# Tuning a minibinder against arsenate reductase

The target, arsenate reductase (glutaredoxin) from a Bacteroidales bacterium: MLKIYHNTRCKKSRAALLFLEQKGIDFQVIDYIKSSITKDDVQVILLKMNAKAEELLRTQEPEFKKHCKGLSFTQPEWIRLICENPQMLKRPIVVGKYKAVIADPPEKILEVL

The starting minibinder, 82 residues long: GDDDDDDDRRRRWRRFIRLLIILLLRRRLRRLARRRGRNVEIVDEFLDEFLSEEVFDKVFDQIDGKDYVELVEQNFDRQIAN

Predicted structure:
Amino acid sequence: MLKIYHNTRCKKSRAALLFLEQKGIDFQVIDYIKSSITKDDVQVILLKMNAKAEELLRTQEPEFKKHCKGLSFTQPEWIRLICENPQMLKRPIVVGKYKAVIADPPEKILEVL
Amino acid sequence: GDDDDDDDRRRRWRRFIRLLIILLLRRRLRRLARRRGRNVEIVDEFLDEFLSEEVFDKVFDQIDGKDYVELVEQNFDRQIAN
């Protein structure tokens, strides 16, 4: 059963939900703004996505690039801050049995099936 | 996201970046404290005083993060040398 980390205020998250519903795919919604996301949850997502922690965040934002150029942060530092600030996550994140993706565009969900 | 105004988004990123820089500095300053034979617990007290939100907000737009990190490291090193 797929898990979708959803922000109800985000159009991209709603688009991913509509895609899943239209395809008739079973899924569980995780409201990561209201519920906590654990360090283990983040580590599983990164493993299934084959990604580094900063890839879950919008680090291409001008504010980040402006102030963090030339700085390096460790994976534990990133993961801790993600858990403490889940509102900063890229959205939506769809987690399947073996793979995970950022479902933008929604068709990326097919990669985790 | 698309639903946030620019001031809210900018505040969230500034706060997030401040916390990241604090973690980076904590790692580096604990190493410096160990090299000087000092208790690493003094680092957290220093960061609470030196990197308050008010101080960070005033400096954040004026210098890049690398220069800021170096400035804080120099200040800490001088402080624990006494």

The site on the target combines helices and loops. Its nonpolar residues include Leu57, Phe64, Leu71, Phe73, Trp78, Leu81 and Met88, and its polar ones include Arg58, Glu61, Glu63, His67 and Glu77. The binder lays helix 1 across this surface, while parts of its helices 3 and 4 meet target His67 and Leu71.

All structures and outcomes here come from computational prediction, with no laboratory measurement behind them. Each candidate is made from the current lead, the best design up to that point, and is compared with it.

## 1. Asp61→Asn

Binder Asp61 sits in helix 3. What follows from removing its charge with Asp61→Asn?

Result: The candidate ranks about level with the starting design, which remains the current lead. The aspartate only grazes target Lys66 and His67, and the asparagine has no lasting partner, so this charge appears to matter little.

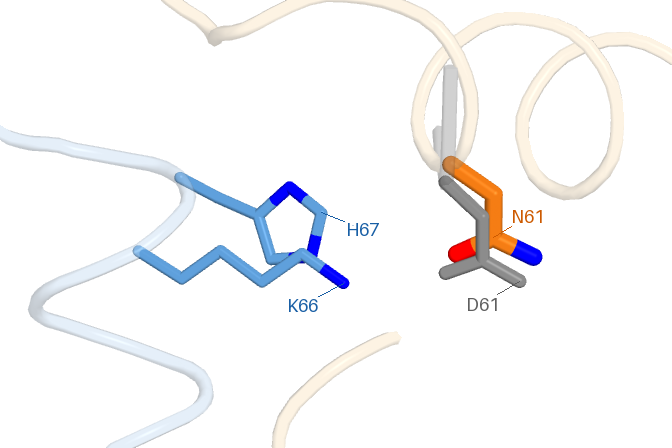
Asp61→Asn near target Lys66 and His67, with the old side chain in gray, the new one in orange and target residues in blue. Only one of the repeated predictions is pictured each time, with dashes for its possible hydrogen bonds; the discussion ignores those that don't recur across predictions.

## 2. Val69→Ala

How does the design respond when Val69→Ala shortens a side chain in binder helix 4?

Result: Predicted affinity falls, and valine stays. Val69 rests against target Leu71, whereas alanine makes no consistent contact. The loss of this small hydrophobic patch is a likely cause, although contacts also shift along helix 1.

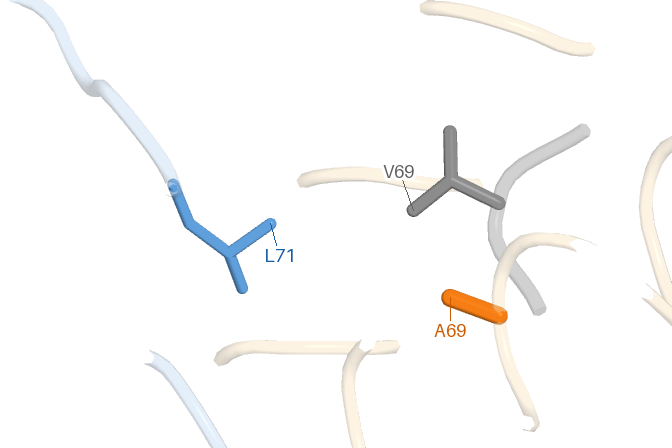
Val69→Ala beside target Leu71.

## 3. Phe60→Tyr

Phe60→Tyr adds a hydroxyl to an aromatic ring in binder helix 3. Where does this candidate rank?

Result: It ranks lower than the current lead and is dropped. Both rings lie against target His67, and both residues hydrogen-bond to it through their backbone. Tyrosine adds hydrogen bonds to target Glu63 and His67, but these may not repay the cost of taking the hydroxyl out of water. Binder Ile17 also loses contact with target Phe64.

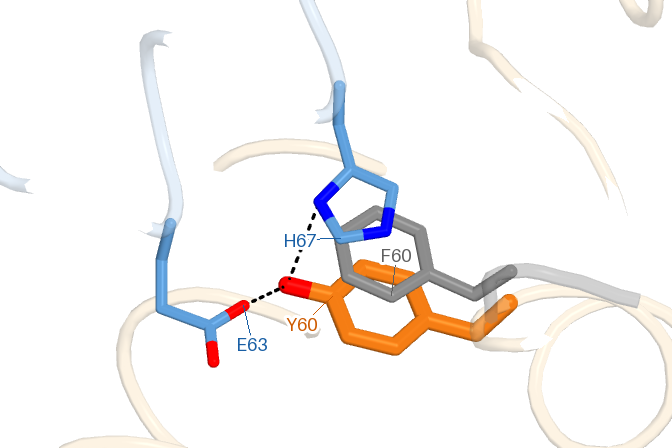
Phe60→Tyr with target Glu63 and His67.

## 4. Ile63→Glu

What happens when Ile63→Glu replaces a hydrophobic residue in a binder loop with an acidic one?

Result: Predicted affinity is essentially unchanged, so the current lead stands. Either side chain only brushes target His67, which may be why so different a chemistry is tolerated.

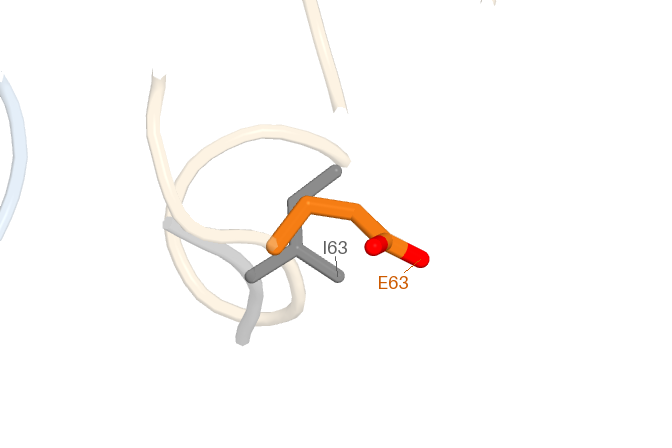
Ile63→Glu, with no target residue near enough to be drawn.

## 5. Arg27→Asp

Arg27→Asp shortens a side chain in binder helix 1 and reverses its charge. How does it fare?

Result: The candidate scores far below the current lead and is discarded. Arg27 forms a salt bridge with target Glu77, hydrogen-bonds to the backbone of target Ser72 and leans on target Thr74. With aspartate, the binder cannot be placed reliably, so its contacts are unknown. A short acid would probably lose the arginine's interactions and be repelled by Glu77.

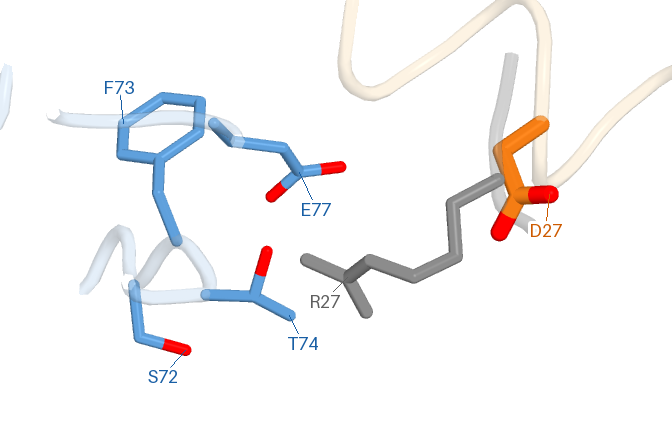
Arg27→Asp with target Ser72, Phe73, Thr74 and Glu77.

## 6. Phe16→Ile

What is the effect of Phe16→Ile, which trades an aromatic ring in binder helix 1 for a branched aliphatic group?

Result: Predicted affinity falls, and phenylalanine is retained. The ring touches target Leu57, Trp78, Leu81, Asn85 and Met88. Isoleucine no longer reaches Leu57 or Trp78, and binder Leu23 parts from target Leu81. Hydrophobicity alone seems insufficient here, with shape also playing a part.

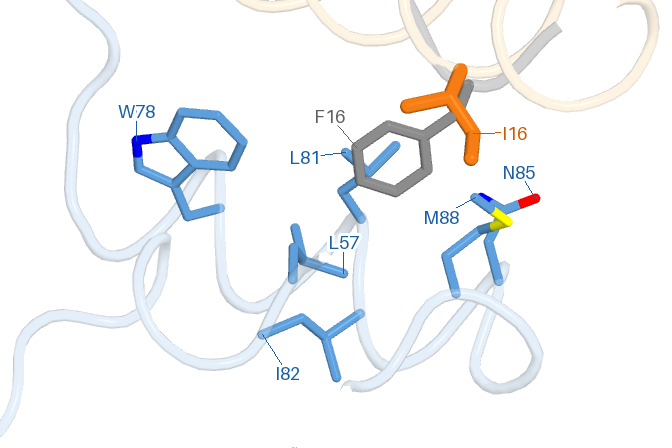
Phe16→Ile among target Leu57, Trp78, Leu81, Asn85 and Met88.

## 7. Lys66→Arg

Lys66→Arg keeps a positive charge in binder helix 4 but spreads it over a larger group. Does the ranking move?

Result: The candidate ranks lower, so lysine stays. Lysine skims target Lys69 and Leu71, while arginine settles more fully against Leu71. Meanwhile, the backbone of binder Phe60 loses its hydrogen bond to target His67. These small shifts do not clearly explain the decline.

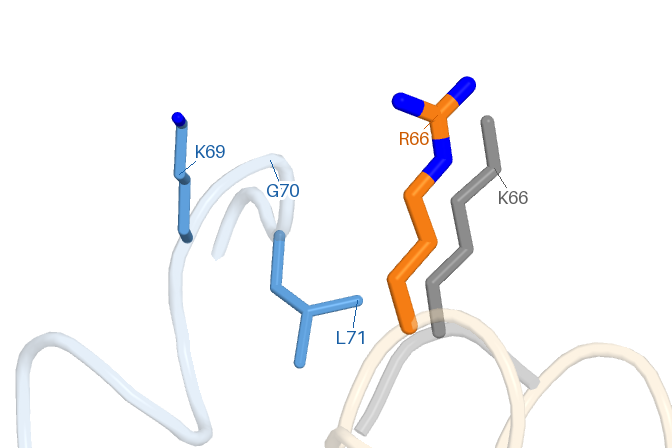
Binder Lys66→Arg near target Lys69, Gly70 and Leu71.

## 8. Leu19→Arg

How does predicted affinity respond to Leu19→Arg, which puts a long, charged side chain into binder helix 1?

Result: It falls, and the mutation is not kept. Leucine makes nonpolar contact with target Leu81, whereas arginine hydrogen-bonds to target Asn85 instead. Binder Val69 also leaves target Leu71. Although neighboring residues gain contacts, a polar bond seems a poor exchange for covering Leu81.

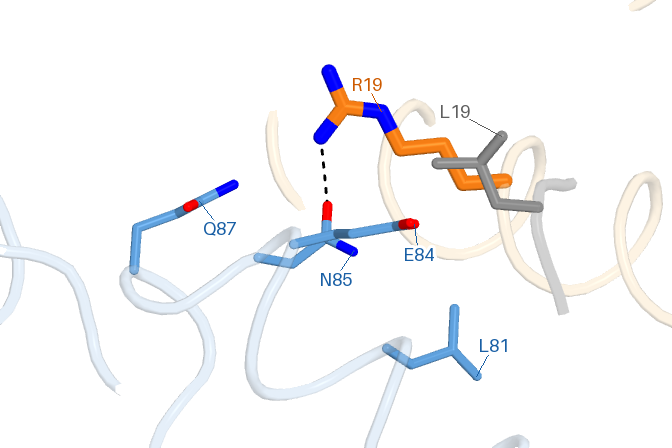
Leu19→Arg with target Leu81, Glu84, Asn85 and Gln87.

## 9. Leu20→Ile

Leu20→Ile, in binder helix 1, preserves size and hydrophobicity while moving the branch point. What is the outcome?

Result: The candidate ranks far lower and is set aside. Leu20 nestles against target Phe73, Trp78 and Leu81, but the isoleucine version yields no trustworthy model of the complex. Isoleucine branches at the β-carbon, right beside the backbone, and may put bulk where the helix has little room for it.

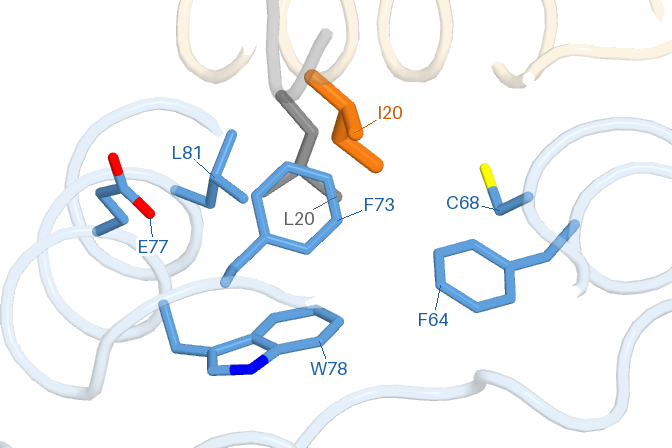
Leu20→Ile among target Phe64, Cys68, Phe73, Trp78 and Leu81.

## 10. Leu23→Ile

One turn farther along binder helix 1, what does Leu23→Ile do?

Result: Predicted affinity falls sharply, and leucine is retained. Leu23 lies against target Glu77, Arg80 and Leu81, plausibly using the nonpolar stems of the charged residues. The candidate's placement is too uncertain for contacts to be read. A poor fit of the β-branch is a possible explanation.

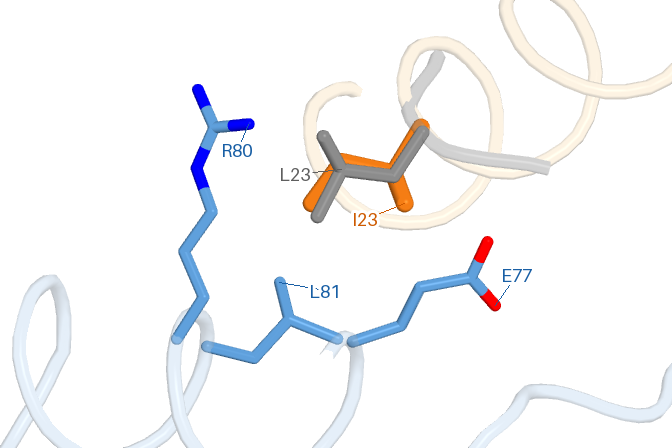
Leu23→Ile beside target Glu77, Arg80 and Leu81.

## 11. Asp64→Thr

Asp64→Thr puts a neutral, polar residue in place of an acid in a binder loop. How does this candidate compare?

Result: It scores above the current lead and takes its place. Both residues have only glancing contact with target Lys66 and His67, so the local contacts do not explain the gain. Elsewhere, binder Ile17 and Phe60 now meet target Glu63, though binder Asp61 also comes near that like charge. The benefit may be indirect, through the way the loop positions its neighbors.

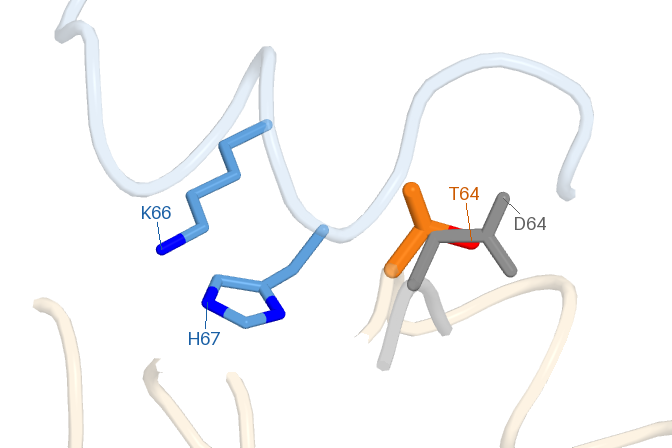
Asp64→Thr near target Lys66 and His67.

## 12. Leu20→Ala

With Thr64 now in the binder, what comes of Leu20→Ala, which trims a helix 1 side chain to a methyl group?

Result: Predicted affinity rises by a large margin, and this candidate becomes the current lead. Alanine still touches target Phe73 and Leu81 but gives up Trp78. Along the helix, binder Arg12 reaches target Gln87, binder Trp13 gains a hydrogen bond to target Glu61, and binder Phe16 exchanges target Trp78 for Phe64. Some contact with target Glu63 is lost.

A small residue that favors helices may let helix 1 seat more comfortably. Limited room would also fit the earlier result with isoleucine at this position.

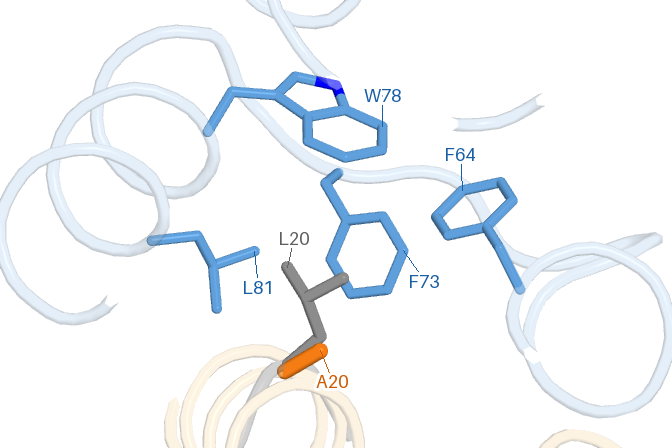
Leu20→Ala with target Phe64, Phe73, Trp78 and Leu81.

## 13. Phe16→Leu

The current lead carries Ala20 and Thr64. Where does it land after Phe16→Leu in helix 1?

Result: The candidate scores about the same, and phenylalanine stays. Leucine preserves the contacts with target Phe64, Leu81, Asn85 and Met88, missing only Leu57, while binder Ile17 picks up target Phe64 and Cys68. In this background, an aromatic ring appears optional.

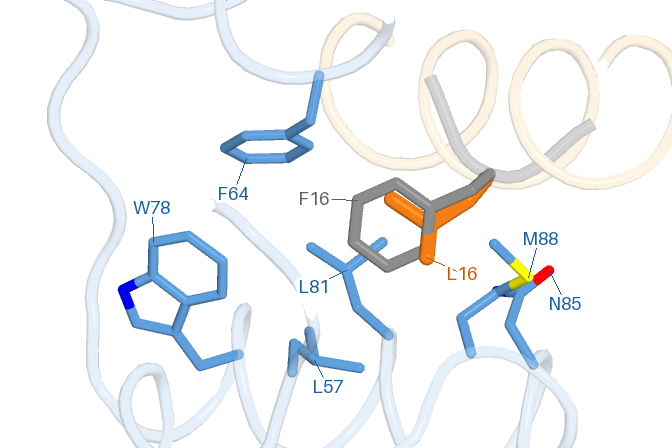
Phe16→Leu among target Leu57, Phe64, Leu81, Asn85 and Met88.

## 14. Asp3→Ser

What follows when Asp3→Ser removes a charge from the binder's acidic N-terminal loop?

Result: Predicted affinity holds steady, and the mutation is not carried forward. In the current lead, Asp3 has only marginal contact with target Arg9, and serine finds no stable partner. This position probably contributes little to the interface.

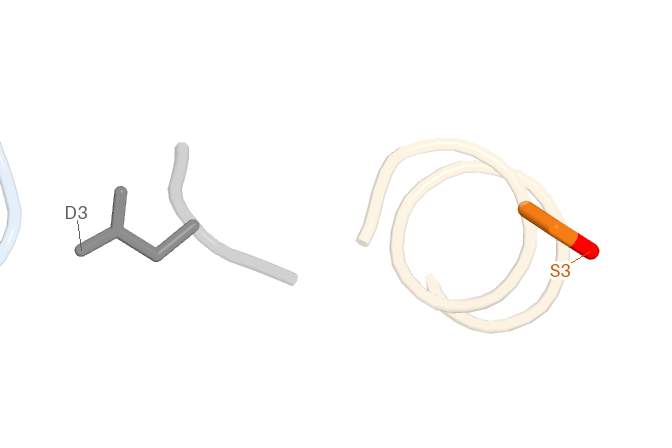
Asp3→Ser, with the old binder overlaid on the new pose and no target residue close enough to show.

## 15. Ala20→Ser

Ala20→Ser adds a hydroxyl to a small side chain in binder helix 1. How does the candidate score?

Result: It scores below the current lead, which keeps alanine. Serine touches the same target residues, Phe73 and Leu81, while binder Val69 loses target Leu71. The hydroxyl probably pays a price for sitting among nonpolar groups, suggesting that this position needs nonpolar character as well as small size.

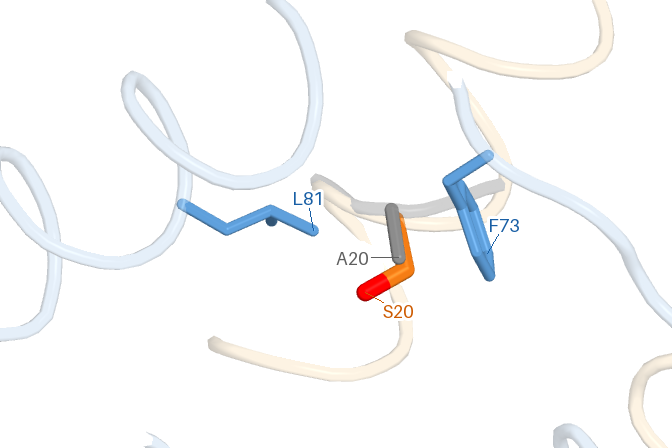
Ala20→Ser beside target Phe73 and Leu81.

## 16. Phe16→Ile

What does Phe16→Ile do in helix 1 now that the binder has Ala20 and Thr64?

Result: The candidate again ranks lower and is dropped. Isoleucine keeps target Asn85 and Met88 but loses Leu57, Phe64 and Leu81. Binder Trp13 also loses its hydrogen bond to target Glu61, although binder Ile17 gains contacts. Since leucine is tolerated at position 16, isoleucine's β-branched shape is a likelier cause than the missing ring.

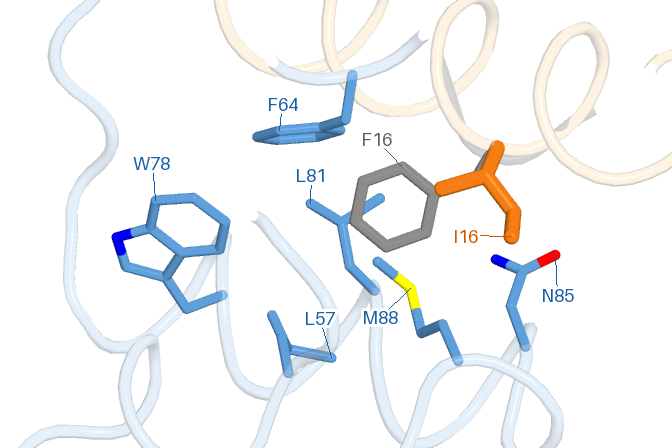
Phe16→Ile with target Leu57, Phe64, Leu81, Asn85 and Met88.

## 17. Arg12→His

Arg12→His places a shorter, mostly neutral side chain in binder helix 1. What happens to the ranking?

Result: It stays about level, and arginine is retained. Both residues contact target Gln87 and Met88. Histidine removes the close approach of like charges with target Arg58, while binder Phe60 loses its backbone hydrogen bond to target His67. These effects may offset each other, or both may be minor.

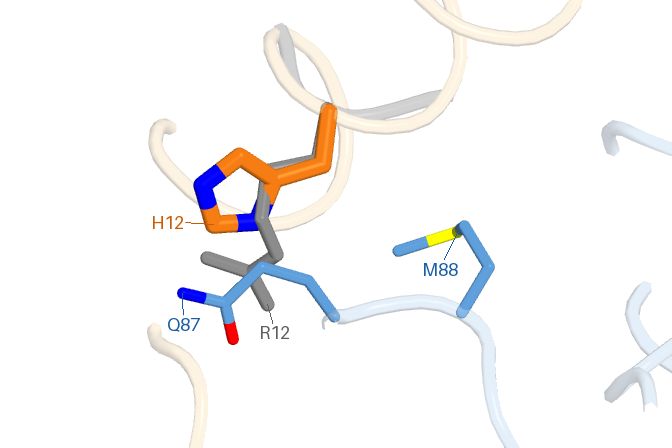
Arg12→His near target Gln87 and Met88.

## The final design

The best design overall is candidate 12, which combines Asp64→Thr with Leu20→Ala. It ranks far higher than the starting design, and its interface is predicted with confidence.

Its sequence: GDDDDDDDRRRRWRRFIRLAIILLLRRRLRRLARRRGRNVEIVDEFLDEFLSEEVFDKVFDQITGKDYVELVEQNFDRQIAN

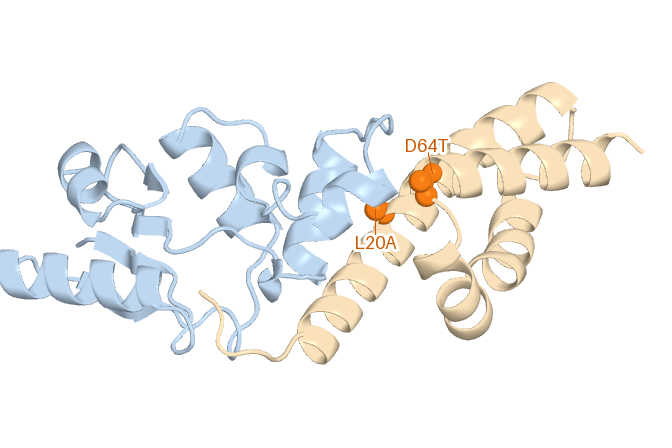
The whole final complex, with the target in pale blue, the binder in pale orange and the side chains that differ from the start as orange spheres.

## What this target wants from a binder

The predictions favor a helix with a carefully shaped nonpolar face over target Phe73, Leu81 and Met88. At binder position 20, small, nonpolar alanine does best among the residues tried. Position 16 suits phenylalanine or leucine, and leucine is preferred to the alternatives tried at 19 and 23. Binder Trp13 and Leu24 extend this face in the model, though neither is tested by mutation.

Around that core, the predictions favor arginine at binder position 27, within reach of target Glu77 and the target Ser72 backbone. A second patch does best with binder Phe60 against target His67, and binder Lys66 and Val69 beside target Leu71, with threonine preferred to aspartate at loop position 64. Binder positions 3, 12, 61 and 63 tolerate the substitutions tried.

The predictions argue against β-branched isoleucine at binder positions 16, 20 and 23, polar or charged groups at 19 and 20, an acid at 27 and a shortened side chain at 69. An added hydrogen bond does not by itself raise predicted affinity here, and the fit of the nonpolar face appears to count for more.